The starting design was a 69-residue minibinder that laid two helices against the strands and an adjoining loop of its target, a bacterial large polyvalent protein associated domain-containing protein.

The target sequence, possibly a single domain, was: MMYPYMTLADETEIVHSQIIEKDGMRKVIVNFERPTEDGFDSARCELPDYKWTERQGYSDEEIAMFEELLHNNAHLLYRYAENGGIQIA

The binder began as: GIVYTEETFRSPNFGVAGFNRLLKENNPEVLREVVRILERIADEHADRYSPYQIRVIRHVLKLLRKKLQ

Computed backbone of the complex, before any changes:
């Protein structure tokens, strides 16, 4: 289940998983998803290692911006992943 | 080929990547069946999904309807 976290000005939706316990690590999957005229741009990052496992349509500059955003938001993402996401007002 | 059902779109593993693959489908019979399923979700079951999931589904519906014109 993916939970909404933030919507960026370009309509990129940032969504996250619940905590995934694997290999002695507490992982959170974060997806970046933007509607386009022919589908979606998408990217996927695994925390805490910042491992990018999918990228379609986003530039290197956009991915670098997303990685900086993740570093600045990791504590909240983990807190919300423990609690089943945030409420969208 | 892949068979699409209501369970397909409820799966946590389908996501936006699944919709991108679906949008490459060219068989109009498959596309019409997908439209029927997604319309049921959006029109009859929207309260069972997050607002974000419904926005994704509505975007896909818009694109599929355009392909079927």
């Amino acid at each position: 289940m993916m939970y909404p976290y933030m919507t960026l000005a370009d309509e990129t939706e940032i969504v996250h998983s619940q905590i995934i316990e694997k290999d002695g690590m507490r992982k959170v999957i974060v997806n970046f998803e933007r509607p386009t005229e022919d589908g979606f741009d998408s990217a996927r990052c695994e925390l805490p290692d910042y491992k990018w496992t999918e990228r379609q349509g986003y530039s290197d500059e956009e991915i670098a911006m997303f990685e900086e955003l993740l570093h600045n938001n990791a504590h909240l993402l983990y807190r919300y992943a423990e609690n089943g996401g945030i409420q969208i007002a | 080929g892949i068979v699409y059902t209501e369970e397909t779109f409820r799966s946590p593993n389908f996501g936006v990547a699944g919709f991108n693959r679906l949008l490459k489908e060219n068989n109009p019979e498959v596309l019409r069946e997908v439209v029927r399923i997604l319309e049921r979700i959006a029109d009859e079951h929207a309260d069972r999904y997050s607002p974000y999931q419904i926005r994704v589904i509505r975007h896909v519906l818009k694109l599929l309807r355009k392909k079927l014109q």

From helix 2, V16 touched target E33 and F40, while N20 leaned on that phenylalanine and hydrogen-bonded to its backbone. From helix 4, V56, H59 and V60 gathered around the same ring, Y52 hydrogen-bonded to target E33, and R55 formed a salt bridge with target E13. All structures, and all judgments of stronger, weaker or unchanged binding, were computed rather than measured.

The first variant combined F19E and L23Q, and the predicted verdict was a large loss. These helix 2 residues had only grazed the target, F19 at target F40 and L23 at target D38 and G39. With both made polar, the binder could not be placed reliably, perhaps because hydrophobic side chains there supported its own fold.

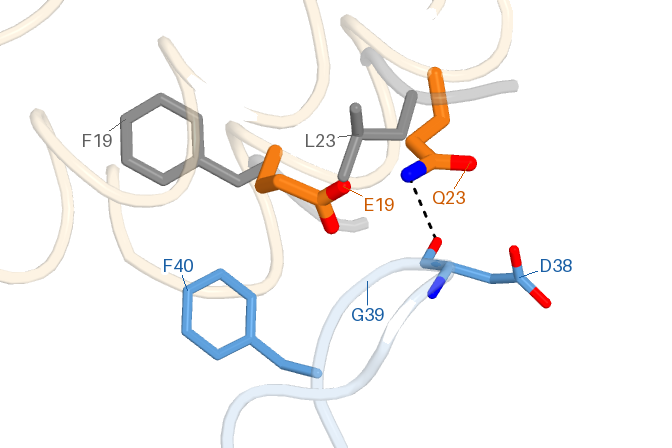
F19E and L23Q are shown near target D38, G39 and F40, with old side chains gray, new ones orange and target residues blue. Each close-up shows one of several predicted models, with close polar atoms joined by dashes; some don't hold up in repeat predictions, and the text doesn't count them.

Within the binder, A17S with H59Y decreased predicted affinity. S17 gained a hydrogen bond to target E54. Y59 still rested on target P35 and F40, but whereas histidine had bonded to the backbone of both target T36 and G39, tyrosine held only the former. That loss may have outweighed the serine's new bond.

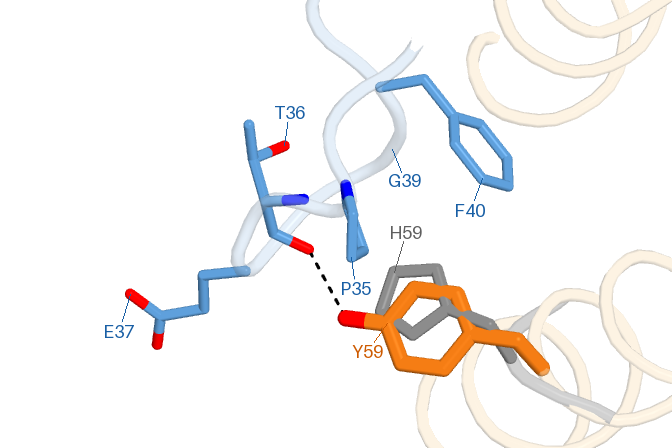
H59Y is shown with target P35, T36, G39 and F40.

In this binder, N20V with Y52N was predicted to reduce binding sharply, and no dependable placement emerged. Valine's side chain could not supply the hydrogen bond to the target F40 backbone, and asparagine lacked the ring that had covered target E13, V15 and E33. Either could have been responsible.

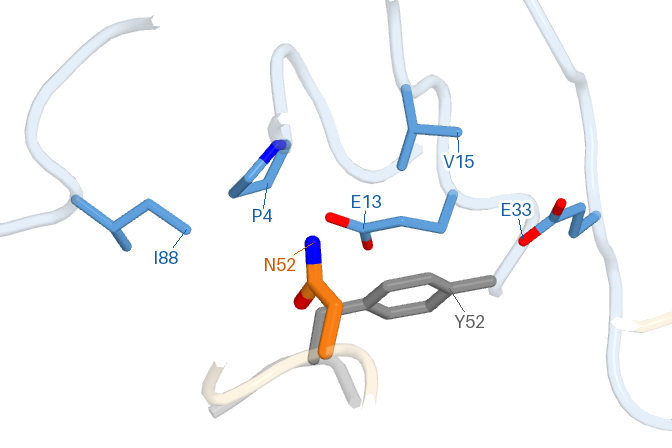
Y52N is overlaid on the earlier pose, beside target E13, V15 and E33.

For V16L with H59S, the computed verdict was a heavy loss, with the binding arrangement unresolved. Leucine added bulk where valine had met target E33 and F40, and serine was probably too short to reach the target loop as histidine had.

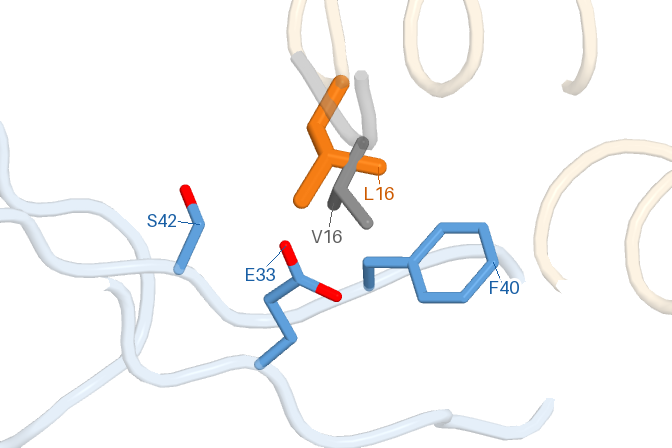
V16L appears beside target E33, F40 and S42.

Pairing N20Y with H59N greatly decreased the binder's modelled affinity and left its position uncertain. Both original residues had packed against target F40 while hydrogen-bonding to the target backbone. Such bonds depend on distance and angle, which a bulky tyrosine and a shorter asparagine may have failed to match.

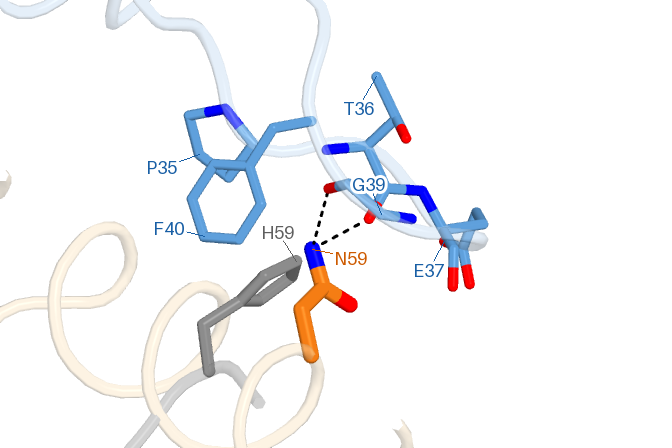
H59N is drawn with target P35, T36, G39 and F40.

L63V was predicted to boost binding. On helix 4, leucine had only skimmed the target loop from T36 to G39, whereas valine settled against target D38. The shorter, branched side chain apparently fitted better beside the loop, and this variant became the current lead.

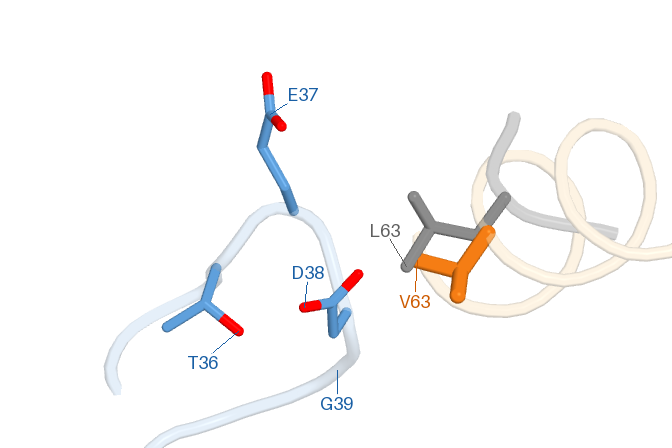
L63V is shown alongside target T36 through G39.

On that lead, V16M with Y52N was assessed, and the verdict was a large predicted loss. Methionine added a contact with target S42, but N52 scarcely reached the strands that tyrosine had covered and made no hydrogen bond to target E33. Binder N20 also lost its hold on target F40, suggesting a wider shift.

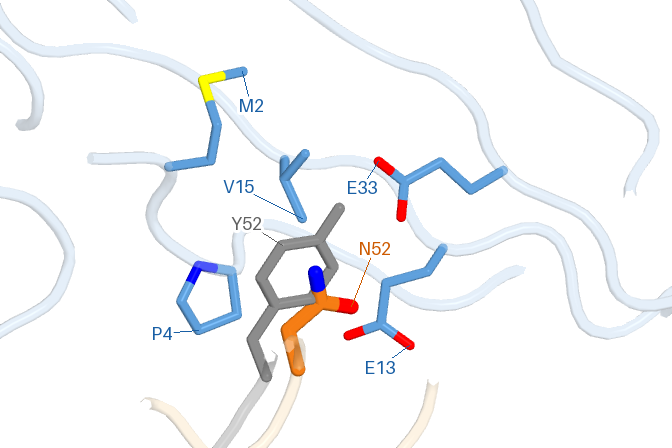
Y52N appears with target P4, E13, V15 and E33.

Within the binder, V16W with V63Q steeply decreased expected affinity, leaving no trustworthy model of the complex. Tryptophan may have overfilled the space beside target E33 and F40, while glutamine put a flexible polar chain where valine had met target D38.

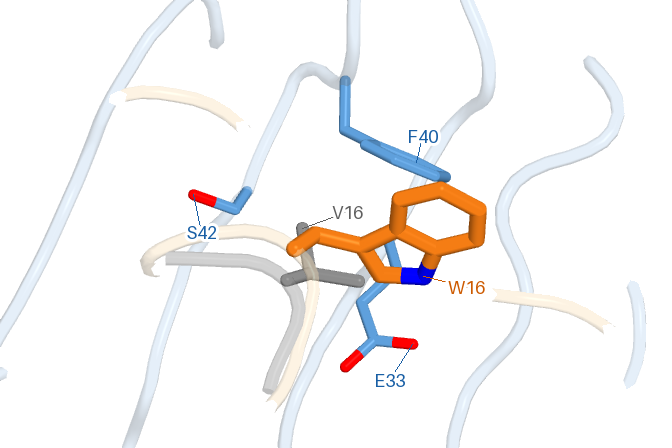
V16W is superimposed on the earlier pose, near target E33, F40 and S42.

A17R alone did not appreciably alter predicted binding. Alanine had hardly reached target E54, and arginine lay against it without forming a salt bridge, despite their opposite charges. The extra contact seemed to add little, and the current lead kept its alanine.

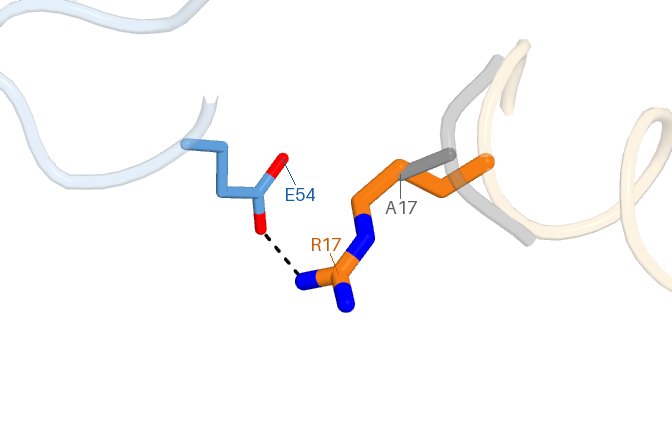
A17R is shown next to target E54.

For Y52W with V56L, the computed verdict was a gain. Tryptophan kept the hydrogen bond to target E33, but its larger ring packed against target M1 and M2 instead of tyrosine's partners. L56 stayed on target F40. Binder P12 gained a backbone-to-backbone hydrogen bond with target M1, binder S50 touched that methionine too, and R55 added packing against target E13. The broader footprint plausibly explained the gain, and both mutations entered the current lead.

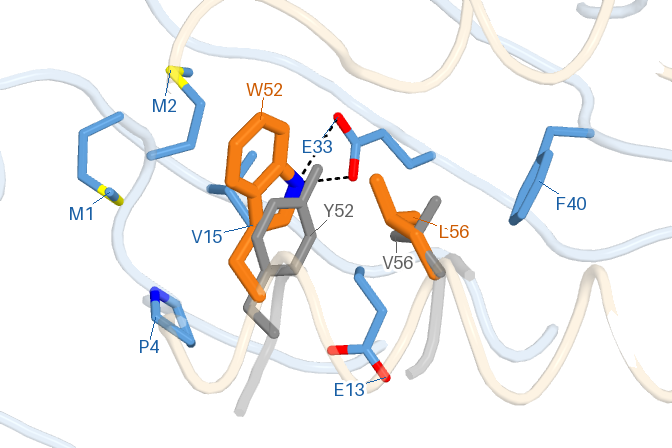
Y52W and V56L are drawn with target M1, M2, E33 and F40.

Introducing L23Y and V60F greatly decreased predicted affinity, and the binder found no convincing seat. L23 had only brushed target D38 and G39, while V60 had touched target F40. Two new aromatic rings may have crowded this part of the interface.

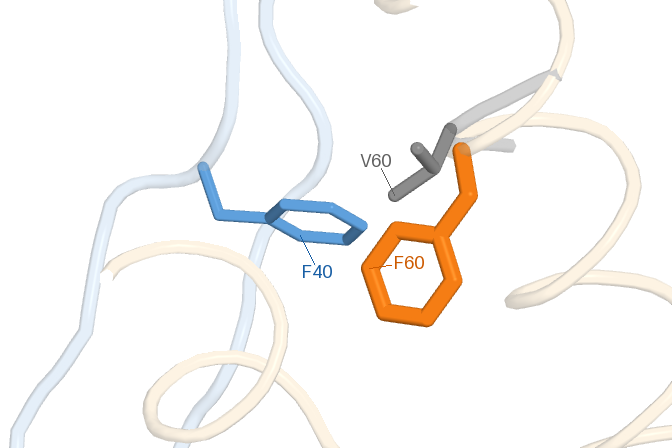
V60F appears beside target F40.

In this binder, R55A with H59R severely reduced modelled binding, with no reliable placement. Alanine removed the charge that had paired with target E13. The arginine at 59 evidently did not compensate, perhaps because its long chain could not reproduce histidine's compact fit against the target loop.

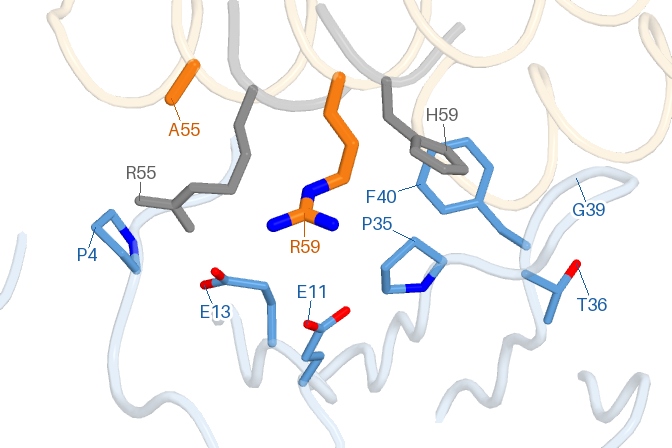
R55A and H59R are shown with target E13, P35, T36, G39 and F40.

Next came A17D with W52E, and the predicted verdict was a large loss. D17 sat close to target E54 and E52 close to target E33, so like charges probably repelled at both sites. Binder P12 also lost its hydrogen bond and packing with target M1, although V16 gained a contact with target S42.

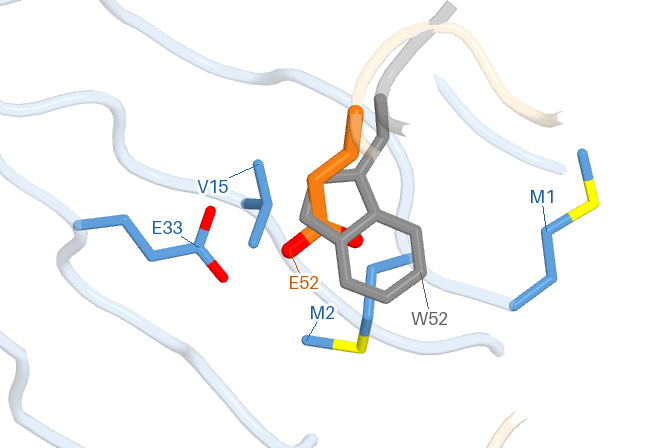
W52E is drawn among target M1, M2, V15 and E33.

Within the binder, P12V with R55M sharply decreased computed affinity and left the docking uncertain. The rigid proline may have shaped its loop for the backbone bond to target M1. Methionine, although long like arginine, could not form the salt bridge with target E13.

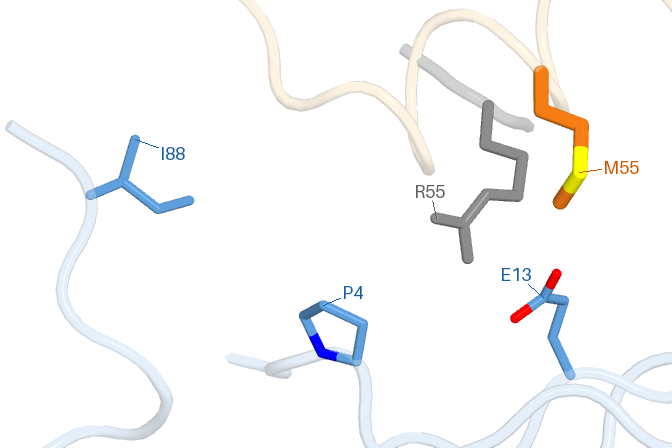
R55M appears with target P4, E13 and I88.

A17R with V60S boosted predicted binding. This time R17 formed a salt bridge with target E54. S60 made only faint contact with target F40, but binder F19 and L23 now packed against that ring, and V16 reached target S42. The smaller serine may have let helix 2 settle closer. A17R alone had been neutral in an earlier lead, but V60S was never tested alone, so the credit belonged to the pair. Both were carried forward.

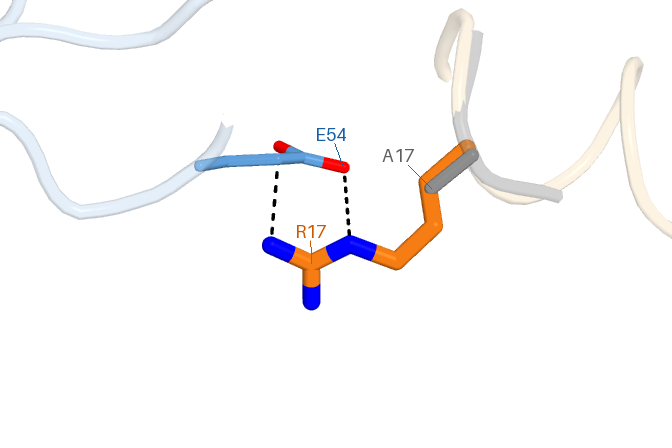
A17R is drawn with target E54.

For V16I with W52Y, the modelled verdict was a loss. Isoleucine missed target S42, and tyrosine kept the hydrogen bond to target E33 but gave up target M1, to which binder P12 also lost its bond. N20 traded its bond to the target F40 backbone for one to target S42. This was consistent with a preference for tryptophan, without isolating it.

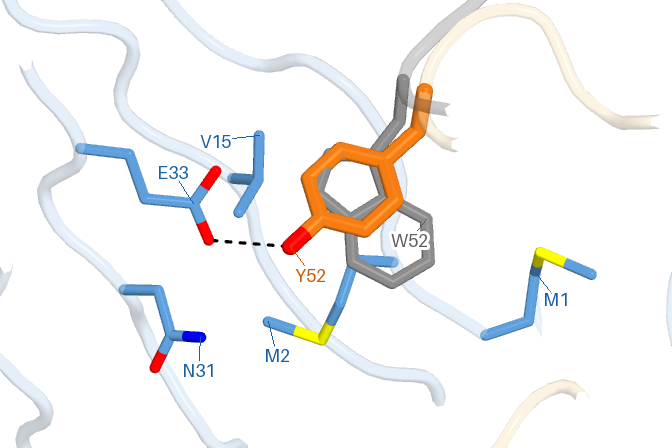
W52Y is shown beside target M1, M2, V15 and E33.

Together, H59R and V63I greatly decreased expected affinity, and no credible bound arrangement emerged. Both positions had faced the target loop, H59 bonding to its backbone and V63 resting on target D38. Longer side chains may have fitted poorly there.

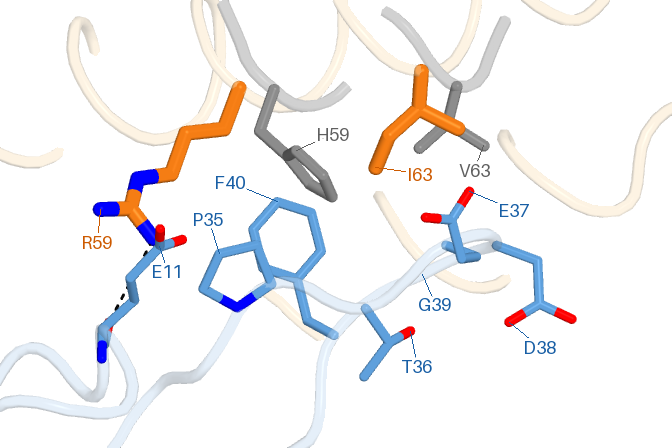
H59R and V63I appear alongside target P35 through F40.

In this binder, Q53M with L56V was predicted to reduce binding substantially. Q53 had only grazed target M1, and methionine found no lasting partner. V56 still touched target F40, so the local contacts explained little. Elsewhere, W52 gained packing, but P12 lost its bond to target M1, V16 left target S42 and F19 left target F40, suggesting that the binder had shifted.

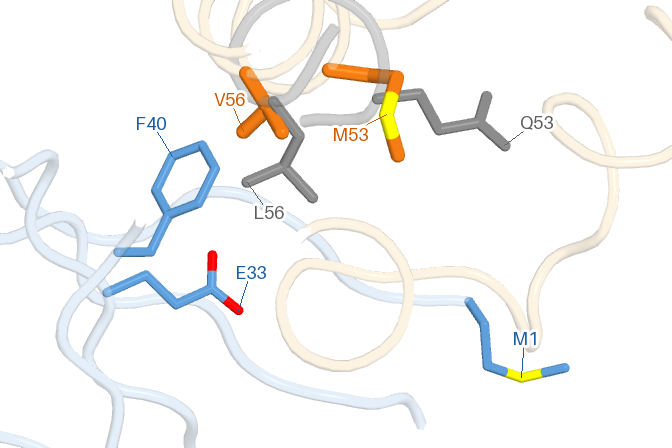
Q53M and L56V are drawn with target M1, E33 and F40.

The best design overall therefore carried A17R, Y52W, V56L, V60S and L63V, and was predicted to bind far better than the start. Its confidently modelled interface also included a salt bridge from K66 to target E37 and a hydrogen bond from R55 to the target E11 backbone.

Its sequence was: GIVYTEETFRSPNFGVRGFNRLLKENNPEVLREVVRILERIADEHADRYSPWQIRLIRHSLKVLRKKLQ

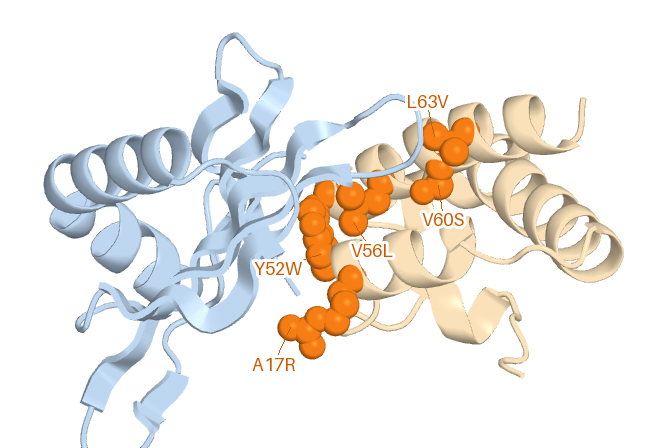
The whole final complex is shown with the target pale blue, the binder pale orange and side chains that differ from the start as orange spheres.

What the predictions favored was a close hydrophobic collar around target F40, made of binder V16, F19, L23 and L56, with N20 and H59 adding both packing and hydrogen bonds to the target backbone. They favored a compact valine at 63 and, alongside leucine at 56, a tryptophan at 52 that could reach target M1 and M2 while bonding to target E33. Positive side chains complemented the target's glutamates: arginine at 55, lysine at 66, and arginine at 17 when paired with a small serine at 60.

The warnings were less certain, because they came from paired mutations. Every variant that replaced H59, N20, R55 or V16 fared worse. The predictions also argued against making 19 and 23 polar, putting aromatic rings at 23 and 60, removing the ring at 52, and placing acidic side chains opposite target E33 and E54.